# Mutating a minibinder against a Robinsoniella A/B barrel protein

The starting design is an 88-residue minibinder that lays its β-strands across a helical patch of the target, a stress-response A/B barrel domain-containing protein from Robinsoniella.

Target sequence: MVKHILFWALKPEKKQDAEEIVTELNRKFQNMQPQIKGLLKAEVGANYNGGEFDFALYTEFVDRVSEIAYQGHPEHVKIKEYIKAITVGKVCVDYEC

Starting design: GVKRFRLFAGNEDTELTDAEAEEQMAIFGGSVDDALRILGVSIDDTEIAFLYDKETDTHTAVIAAGGRRELAIIDSNGEIEIVRRLDI

In silico complex, binder last:
């Protein structure tokens, strides 16, 4: 199993819309998940505790090749472009368990 | 692991033998070899996901190697895009 976990900081002008953005991102990920066989779980959550990052993505994959397929999947590429347009920073951790 | 090459089509995925992976690579002409050269990696150190969209009859190859910050995405025309892997 691979876990792929990201945190993003929203652009300043987008921070007031964080709840709506997270709701829309969850919808996009739920629509995409059945199109990628090895994507076992996807969830997006708003950070309620303050700090540098405004929201997180948590994903689980069967294996590394499934996560690689996700990275290049056309539906995922569309979501990445949306996130890139509204964010200023991100961090990512991938690990096998 | 042992599942280095896989074909994703619709809601299914298939582990590929080396011979089957060569057939998939041939769809992209020489672009898989070019992508390996750009990434600076040997095929023995890579994982490749092959994507097939039945509705549009389009092929994509996604090539990654452990420890690399970049991966290669190859479309049906053999065009290579190098994208930054999410930081690890």
């Amino acid at each position: 199993m691979v876990k792929h976990i990201l945190f993003w900081a929203l652009k300043p002008e987008k921070k007031q819309d964080a709840e709506e953005i997270v709701t829309e991102l969850n919808r996009k990920f739920q629509n995409m998940q059945p199109q990628i066989k090895g994507l076992l779980k996807a969830e997006v959550g708003a950070n309620y505790n303050g700090g540098e990052f405004d929201f997180a993505l948590y994903t689980e994959f069967v294996d590394r090749v499934s996560e690689i397929a996700y990275q290049g999947h056309p539906e995922h590429v569309k979501i990445k472009e949306y996130i890139k347009a509204i964010t200023v920073g991100k961090v990512c951790v991938d690990y096998e368990c | 692991g042992v599942k280095r090459f896989r074909l994703f089509a619709g809601n299914e995925d298939t582990e590929l033998t080396d011979a089957e992976a060569e057939e998939q690579m041939a769809i992209f002409g020489g672009s898989v070899d070019d992508a390996l050269r750009i990434l600076g990696v040997s095929i023995d150190d890579t994982e490749i996901a092959f994507l097939y969209d039945k509705e549009t009859d389009t092929h994509t190859a996604v090539i990654a190697a452990g420890g690399r910050r970049e991966l290669a995405i190859i479309d049906s025309n053999g065009e290579i895009e190098i994208v930054r892997r999410l930081d690890i």

Binder F8, E47, A49 and A64 cover target V65, S66, I68 and A69. Further along, binder L51, V62, L71 and I73 reach target Q71, G72 and H73, while binder R6 forms a salt bridge with target D63. All structures are modeled, and every binding outcome is predicted from them rather than measured. Each candidate is built on and compared with the reference, the best design so far.

## Candidate 1: L to S at position 86

Binder L86, in a loop, only grazes target K90 and C92.

annotation // L to S at position 86 // probably a neutral change.

S86 rests against target C92. Binder D87 gains a salt bridge to target K90, I88 a backbone hydrogen bond to target H4, and L51 a contact with target G72. These additions bring no clear predicted benefit, and the reference stays.

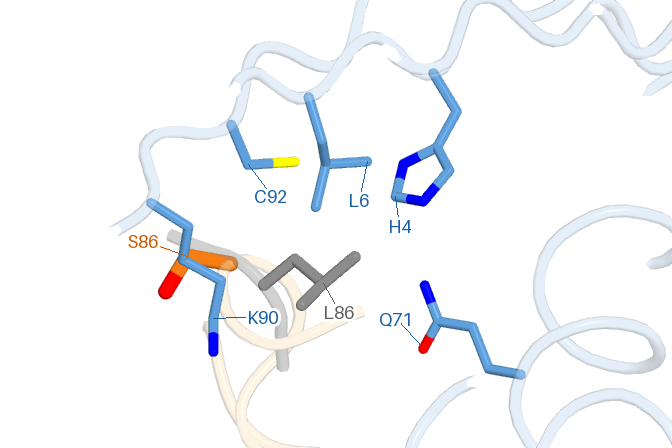
L to S at position 86, with the old side chain gray, the new one orange, and target H4, L6, Q71, K90 and C92 blue. The close-ups each come from a single predicted structure, whose polar contacts are dashed; the description keeps to bonds found in a majority of the models.

## Candidate 2: L to G at position 51, D to S at position 87

Binder L51, on strand 3, lies against target A69 and H73; D87 has no consistent partner. This variant's predicted binding falls far below that of the reference.

The model cannot place it reliably. Glycine may cost both nonpolar contact and strand stability, though the two mutations are not tested separately. Neither is kept.

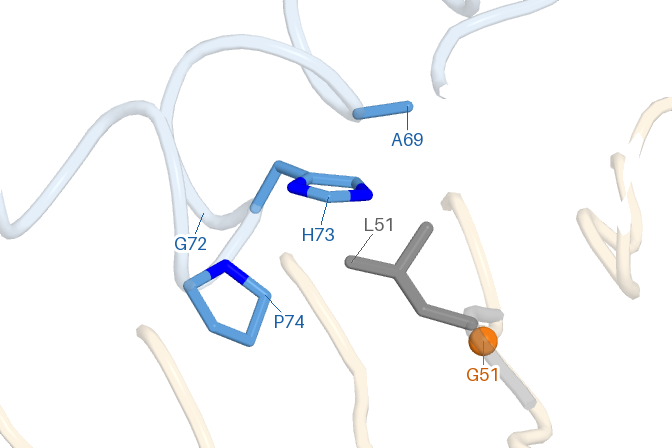
L to G at position 51, laid onto the reference's pose, with target A69, G72, H73 and P74.

## Candidate 3: N to V at position 11

Binder N11, in a loop, brushes target P34 and K37. When introduced into this binder, valine is predicted to impair binding.

V11 retains only the faint K37 contact, a difference that explains little. Asparagine may suit the loop's backbone better, and it stays.

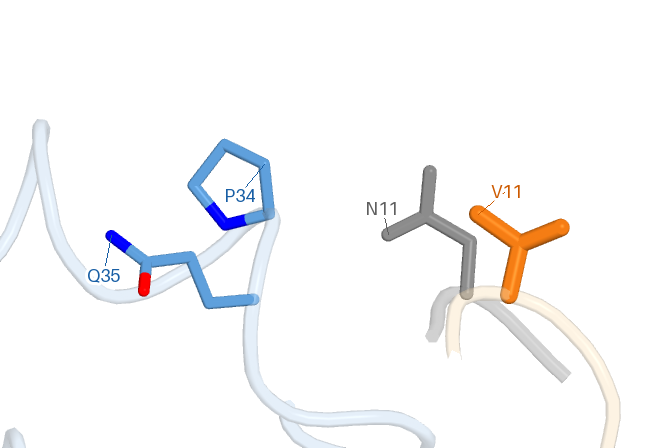
N to V at position 11, with target P34 and Q35.

## Candidate 4: R to V at position 6, G to P at position 66

Binder R6, on strand 1, pairs with target D63, touches V65 and hydrogen-bonds to S66. Binder loop residue G66 makes no lasting contact.

annotation // R to V at position 6, G to P at position 66 // probably a better binder.

V6 keeps the V65 contact, and P66 has no regular partner. Binder R4 takes over the D63 salt bridge and F8 reaches target K37, while E47 loses target V65. Valine may favor the strand and proline may stiffen the loop, but their effects cannot be separated. Both enter the reference.

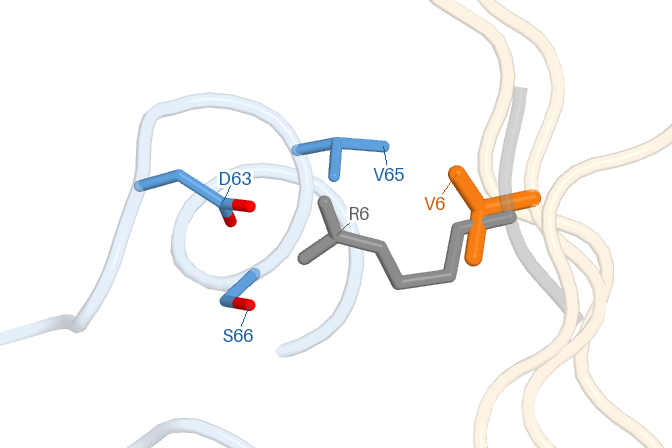
R to V at position 6, with target D63, V65 and S66.

## Candidate 5: F to S at position 8, E to D at position 12

Binder F8, on strand 1, spans target K37, V65, S66 and A69; E12, on strand 2, skims K37. In the model, this variant's binding underperforms the reference by a wide margin.

No dependable bound arrangement emerges. Loss of the aromatic ring is the likelier cause, although D12 may contribute. Both mutations are dropped.

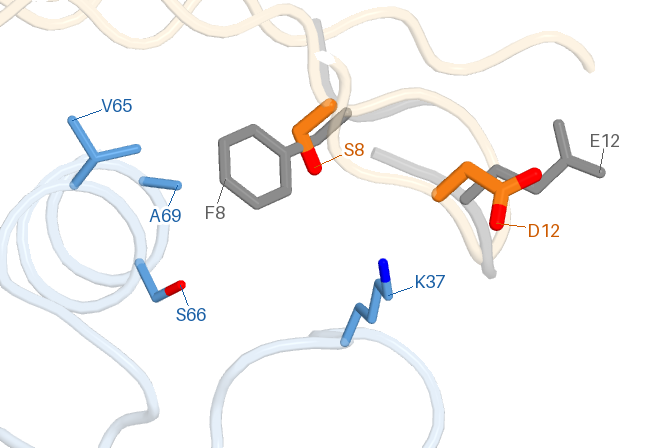
F to S at position 8 and E to D at position 12, with target K37, V65, S66 and A69.

## Candidate 6: L to M at position 51

Binder L51 contacts target A69 and H73. Introducing methionine has essentially no effect on predicted binding.

M51 keeps A69 and trades H73 for G72, suggesting that a similarly sized nonpolar side chain does the same job. The reference retains leucine.

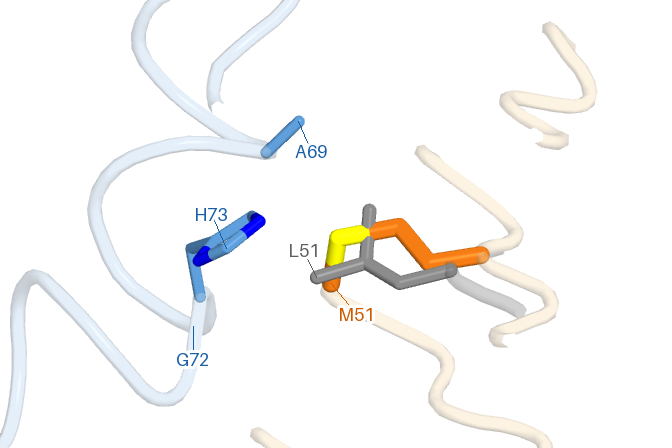
L to M at position 51, with target A69, G72 and H73.

## Candidate 7: D to A at position 13, I to A at position 88

Binder D13, on strand 2, forms a salt bridge with target K37. The binder's terminal I88 sits loosely by target H4, L6, W8, Q71, H76 and K80.

annotation // D to A at position 13, I to A at position 88 // probably a better binder.

A13 only grazes K37, but A88 makes backbone hydrogen bonds to target H4, Q71 and H76 and leans on K80. A smaller side chain may let the terminus settle among these polar groups, though neither mutation is isolated. Both carry forward.

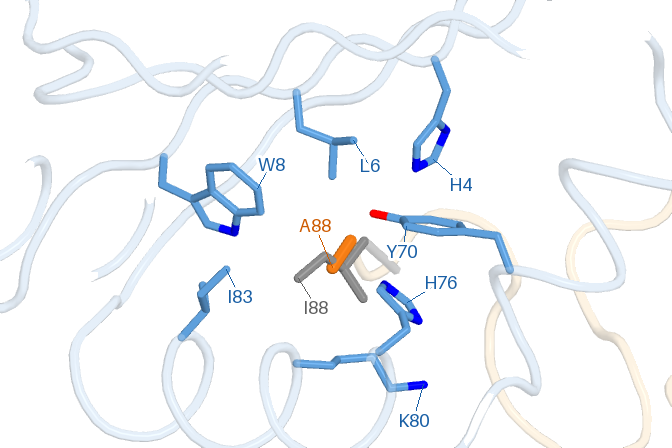
I to A at position 88, with target H4, L6, W8, Y70, H76, K80 and I83.

## Candidate 8: V to F at position 62

Binder V62, on strand 4, meets target I68 and G72. The phenylalanine variant's computed binding trails far behind the reference.

Its placement on the target is uncertain. Target G72 has no side chain and lets the sheet approach closely, so a ring probably wedges the surfaces apart. Valine stays.

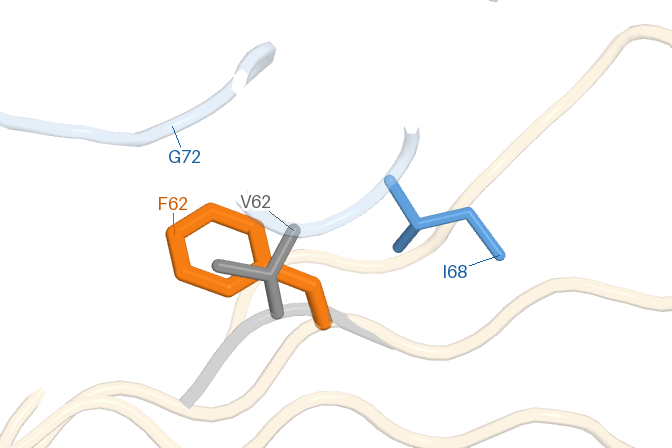
V to F at position 62, with target I68 and G72.

## Candidate 9: L to S at position 86

In the current reference, binder L86 rests against target C92. When introduced into this background, serine is predicted to improve binding.

S86 touches the same residue, so the contacts do not explain the gain. The mutation is neutral in candidate 1, suggesting that its value depends on intervening changes, perhaps nearby A88. It joins the reference.

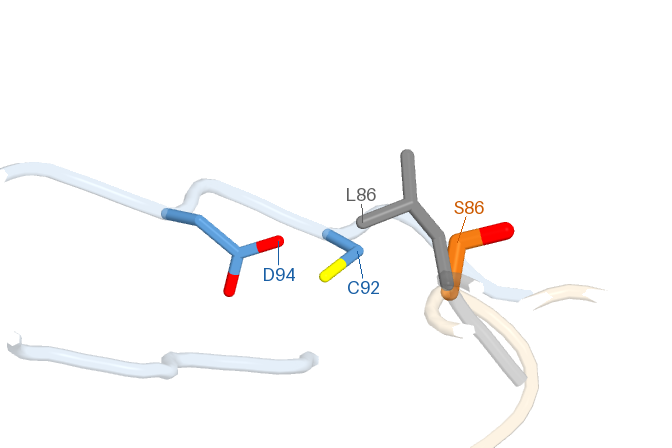
L to S at position 86, with target C92 and D94.

## Candidate 10: F to W at position 8

Binder F8 sits among target K37, V65, S66 and A69.

annotation // F to W at position 8 // probably a much worse binder.

Tryptophan keeps the other contacts but loses K37. Its larger ring probably fits this site poorly, so being aromatic does not seem sufficient. F8 remains.

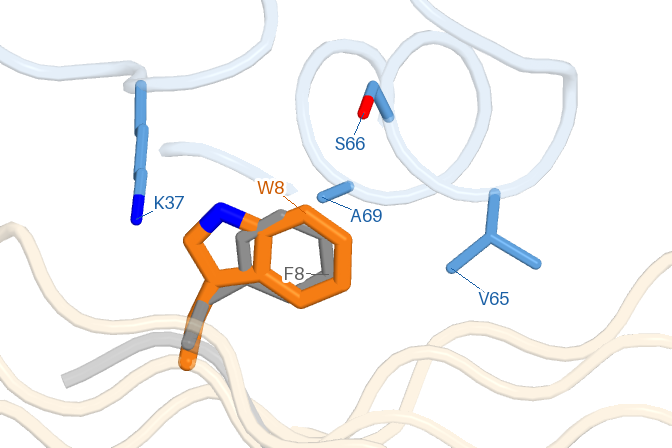
F to W at position 8, with target K37, V65, S66 and A69.

## Candidate 11: R to N at position 85

Binder loop residue R85 forms a salt bridge with target E67 and lies against Q71, making a backbone hydrogen bond to it. The asparagine variant's predicted binding outperforms the reference.

N85 retains only the packing with Q71. Binder R69 gains packing and a hydrogen bond to the backbone of target C92, L71 reaches target I68, and E47 loses target R64. The shorter side chain may let neighboring parts of the binder seat better, outweighing the lost salt bridge. N85 is kept.

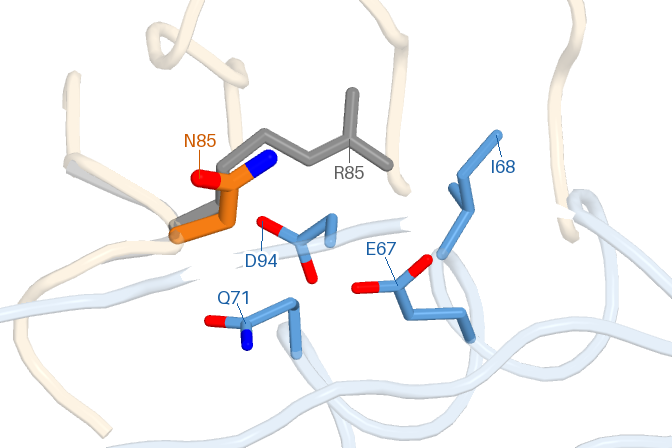
R to N at position 85, with target E67, I68, Q71 and D94.

## Candidate 12: R to Q at position 84, S to V at position 86

Binder R84, on strand 6, lightly touches target Q71, and S86 contacts target C92. Introduced together, the mutations are expected to impair binding severely.

Q84 has no stable partner, V86 still meets C92, and binder R69 loses its hydrogen bond there. Branched valine may disturb this corner, but either mutation could be responsible. The reference is unchanged.

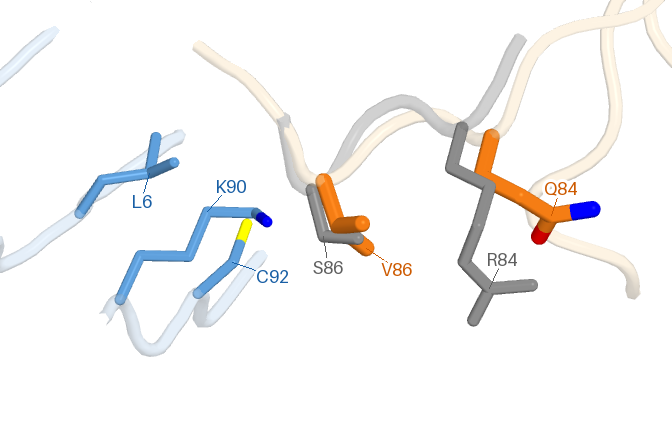
S to V at position 86 and R to Q at position 84, with target L6, K90 and C92.

## Candidate 13: R to A at position 69

Binder R69 extends from a loop to lie against target C92, hydrogen-bond to its backbone and form a salt bridge with D94.

annotation // R to A at position 69 // probably a worse binder.

Alanine loses all these links to the target strand, and a new contact between binder P66 and target R64 apparently does not compensate. R69 stays.

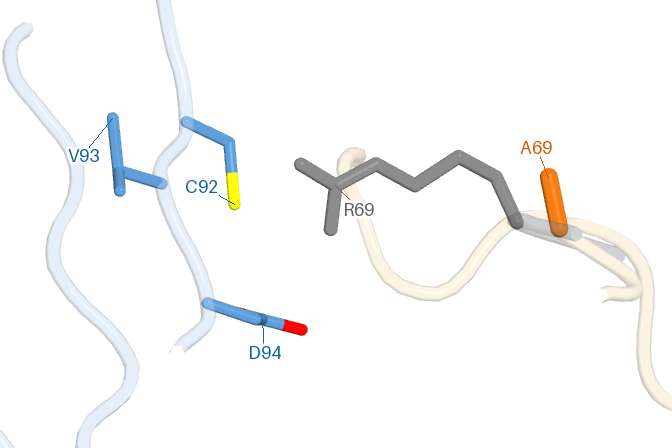
R to A at position 69, with target C92, V93 and D94.

## Candidate 14: F to A at position 8

Binder F8 covers target K37, V65, S66 and A69. The alanine variant's modeled binding falls far short of the reference.

A8 no longer engages the target. Binder A49 also loses target I68, L51 loses target H73, and R69 loses its hydrogen bond to target C92. The phenyl ring thus seems to help position the whole sheet, and it is retained.

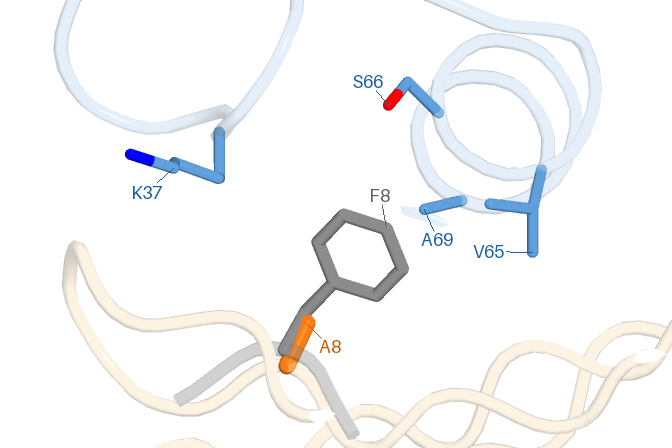
F to A at position 8, with target K37, V65, S66 and A69.

## Candidate 15: V to I at position 6

Binder V6 contacts target V65. When introduced here, isoleucine is predicted to weaken binding sharply.

I6 still meets V65, but binder R69 loses its hold on target C92, and D87 loses target K80. An extra methyl on a branched side chain may tilt the binder, whereas the original flexible arginine could bend away. V6 stays.

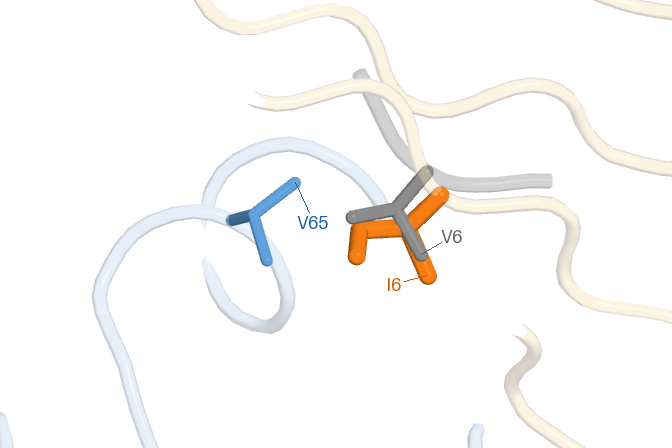
V to I at position 6, with target V65.

## Candidate 16: R to W at position 4, V to L at position 62

Binder R4, on strand 1, pairs with target D63 and touches V65; V62 faces target I68 and G72.

annotation // R to W at position 4, V to L at position 62 // probably a much worse binder.

The model finds no convincing way to seat this variant. Losing the salt bridge, crowding the helix or both could explain this. Neither mutation is kept.

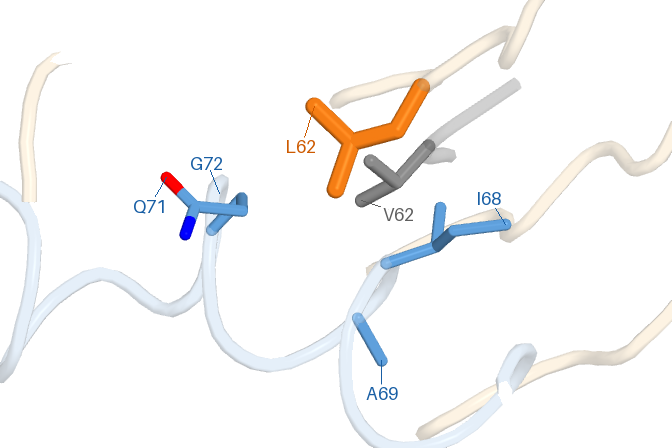
V to L at position 62, with target I68, A69, Q71 and G72.

## The final design

Candidate 11 is the best overall, with a confidently modeled interface and far better predicted binding than the start. It carries the new residues V6, A13, P66, N85, S86 and A88.

Final sequence: GVKRFVLFAGNEATELTDAEAEEQMAIFGGSVDDALRILGVSIDDTEIAFLYDKETDTHTAVIAAPGRRELAIIDSNGEIEIVRNSDA

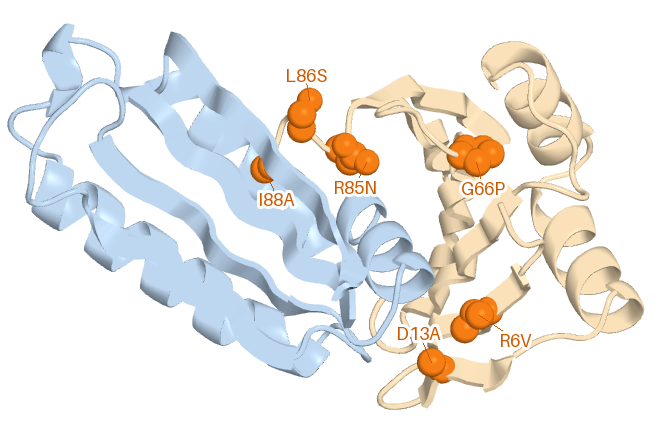
The whole final complex, with the target pale blue, the binder pale orange and side chains that differ from the start as orange spheres.

## What this target wants from a binder

The predictions favor a closely fitted, mostly nonpolar sheet over target V65 through H73. Binder position 8 prefers phenylalanine, positions 6 and 62 favor compact valines, and position 51 accepts leucine or methionine. Binder A49, A64, L71 and I73 complete this face, though they are not varied.

Around it, the favored design pairs charges: binder R4 with target D63, R69 with target D94, and D87 with target K90. Only R69 is tested alone. In the tail, the predictions favor short polar residues at 85 and 86. Alanine at 88, adopted together with A13, ends up with backbone hydrogen bonds to target H4, Y70 and H76.

The models argue against added bulk at 6 or 62, a larger or smaller residue at 8, valine at 11, removing the arginine at 69 and, less certainly, glycine at 51.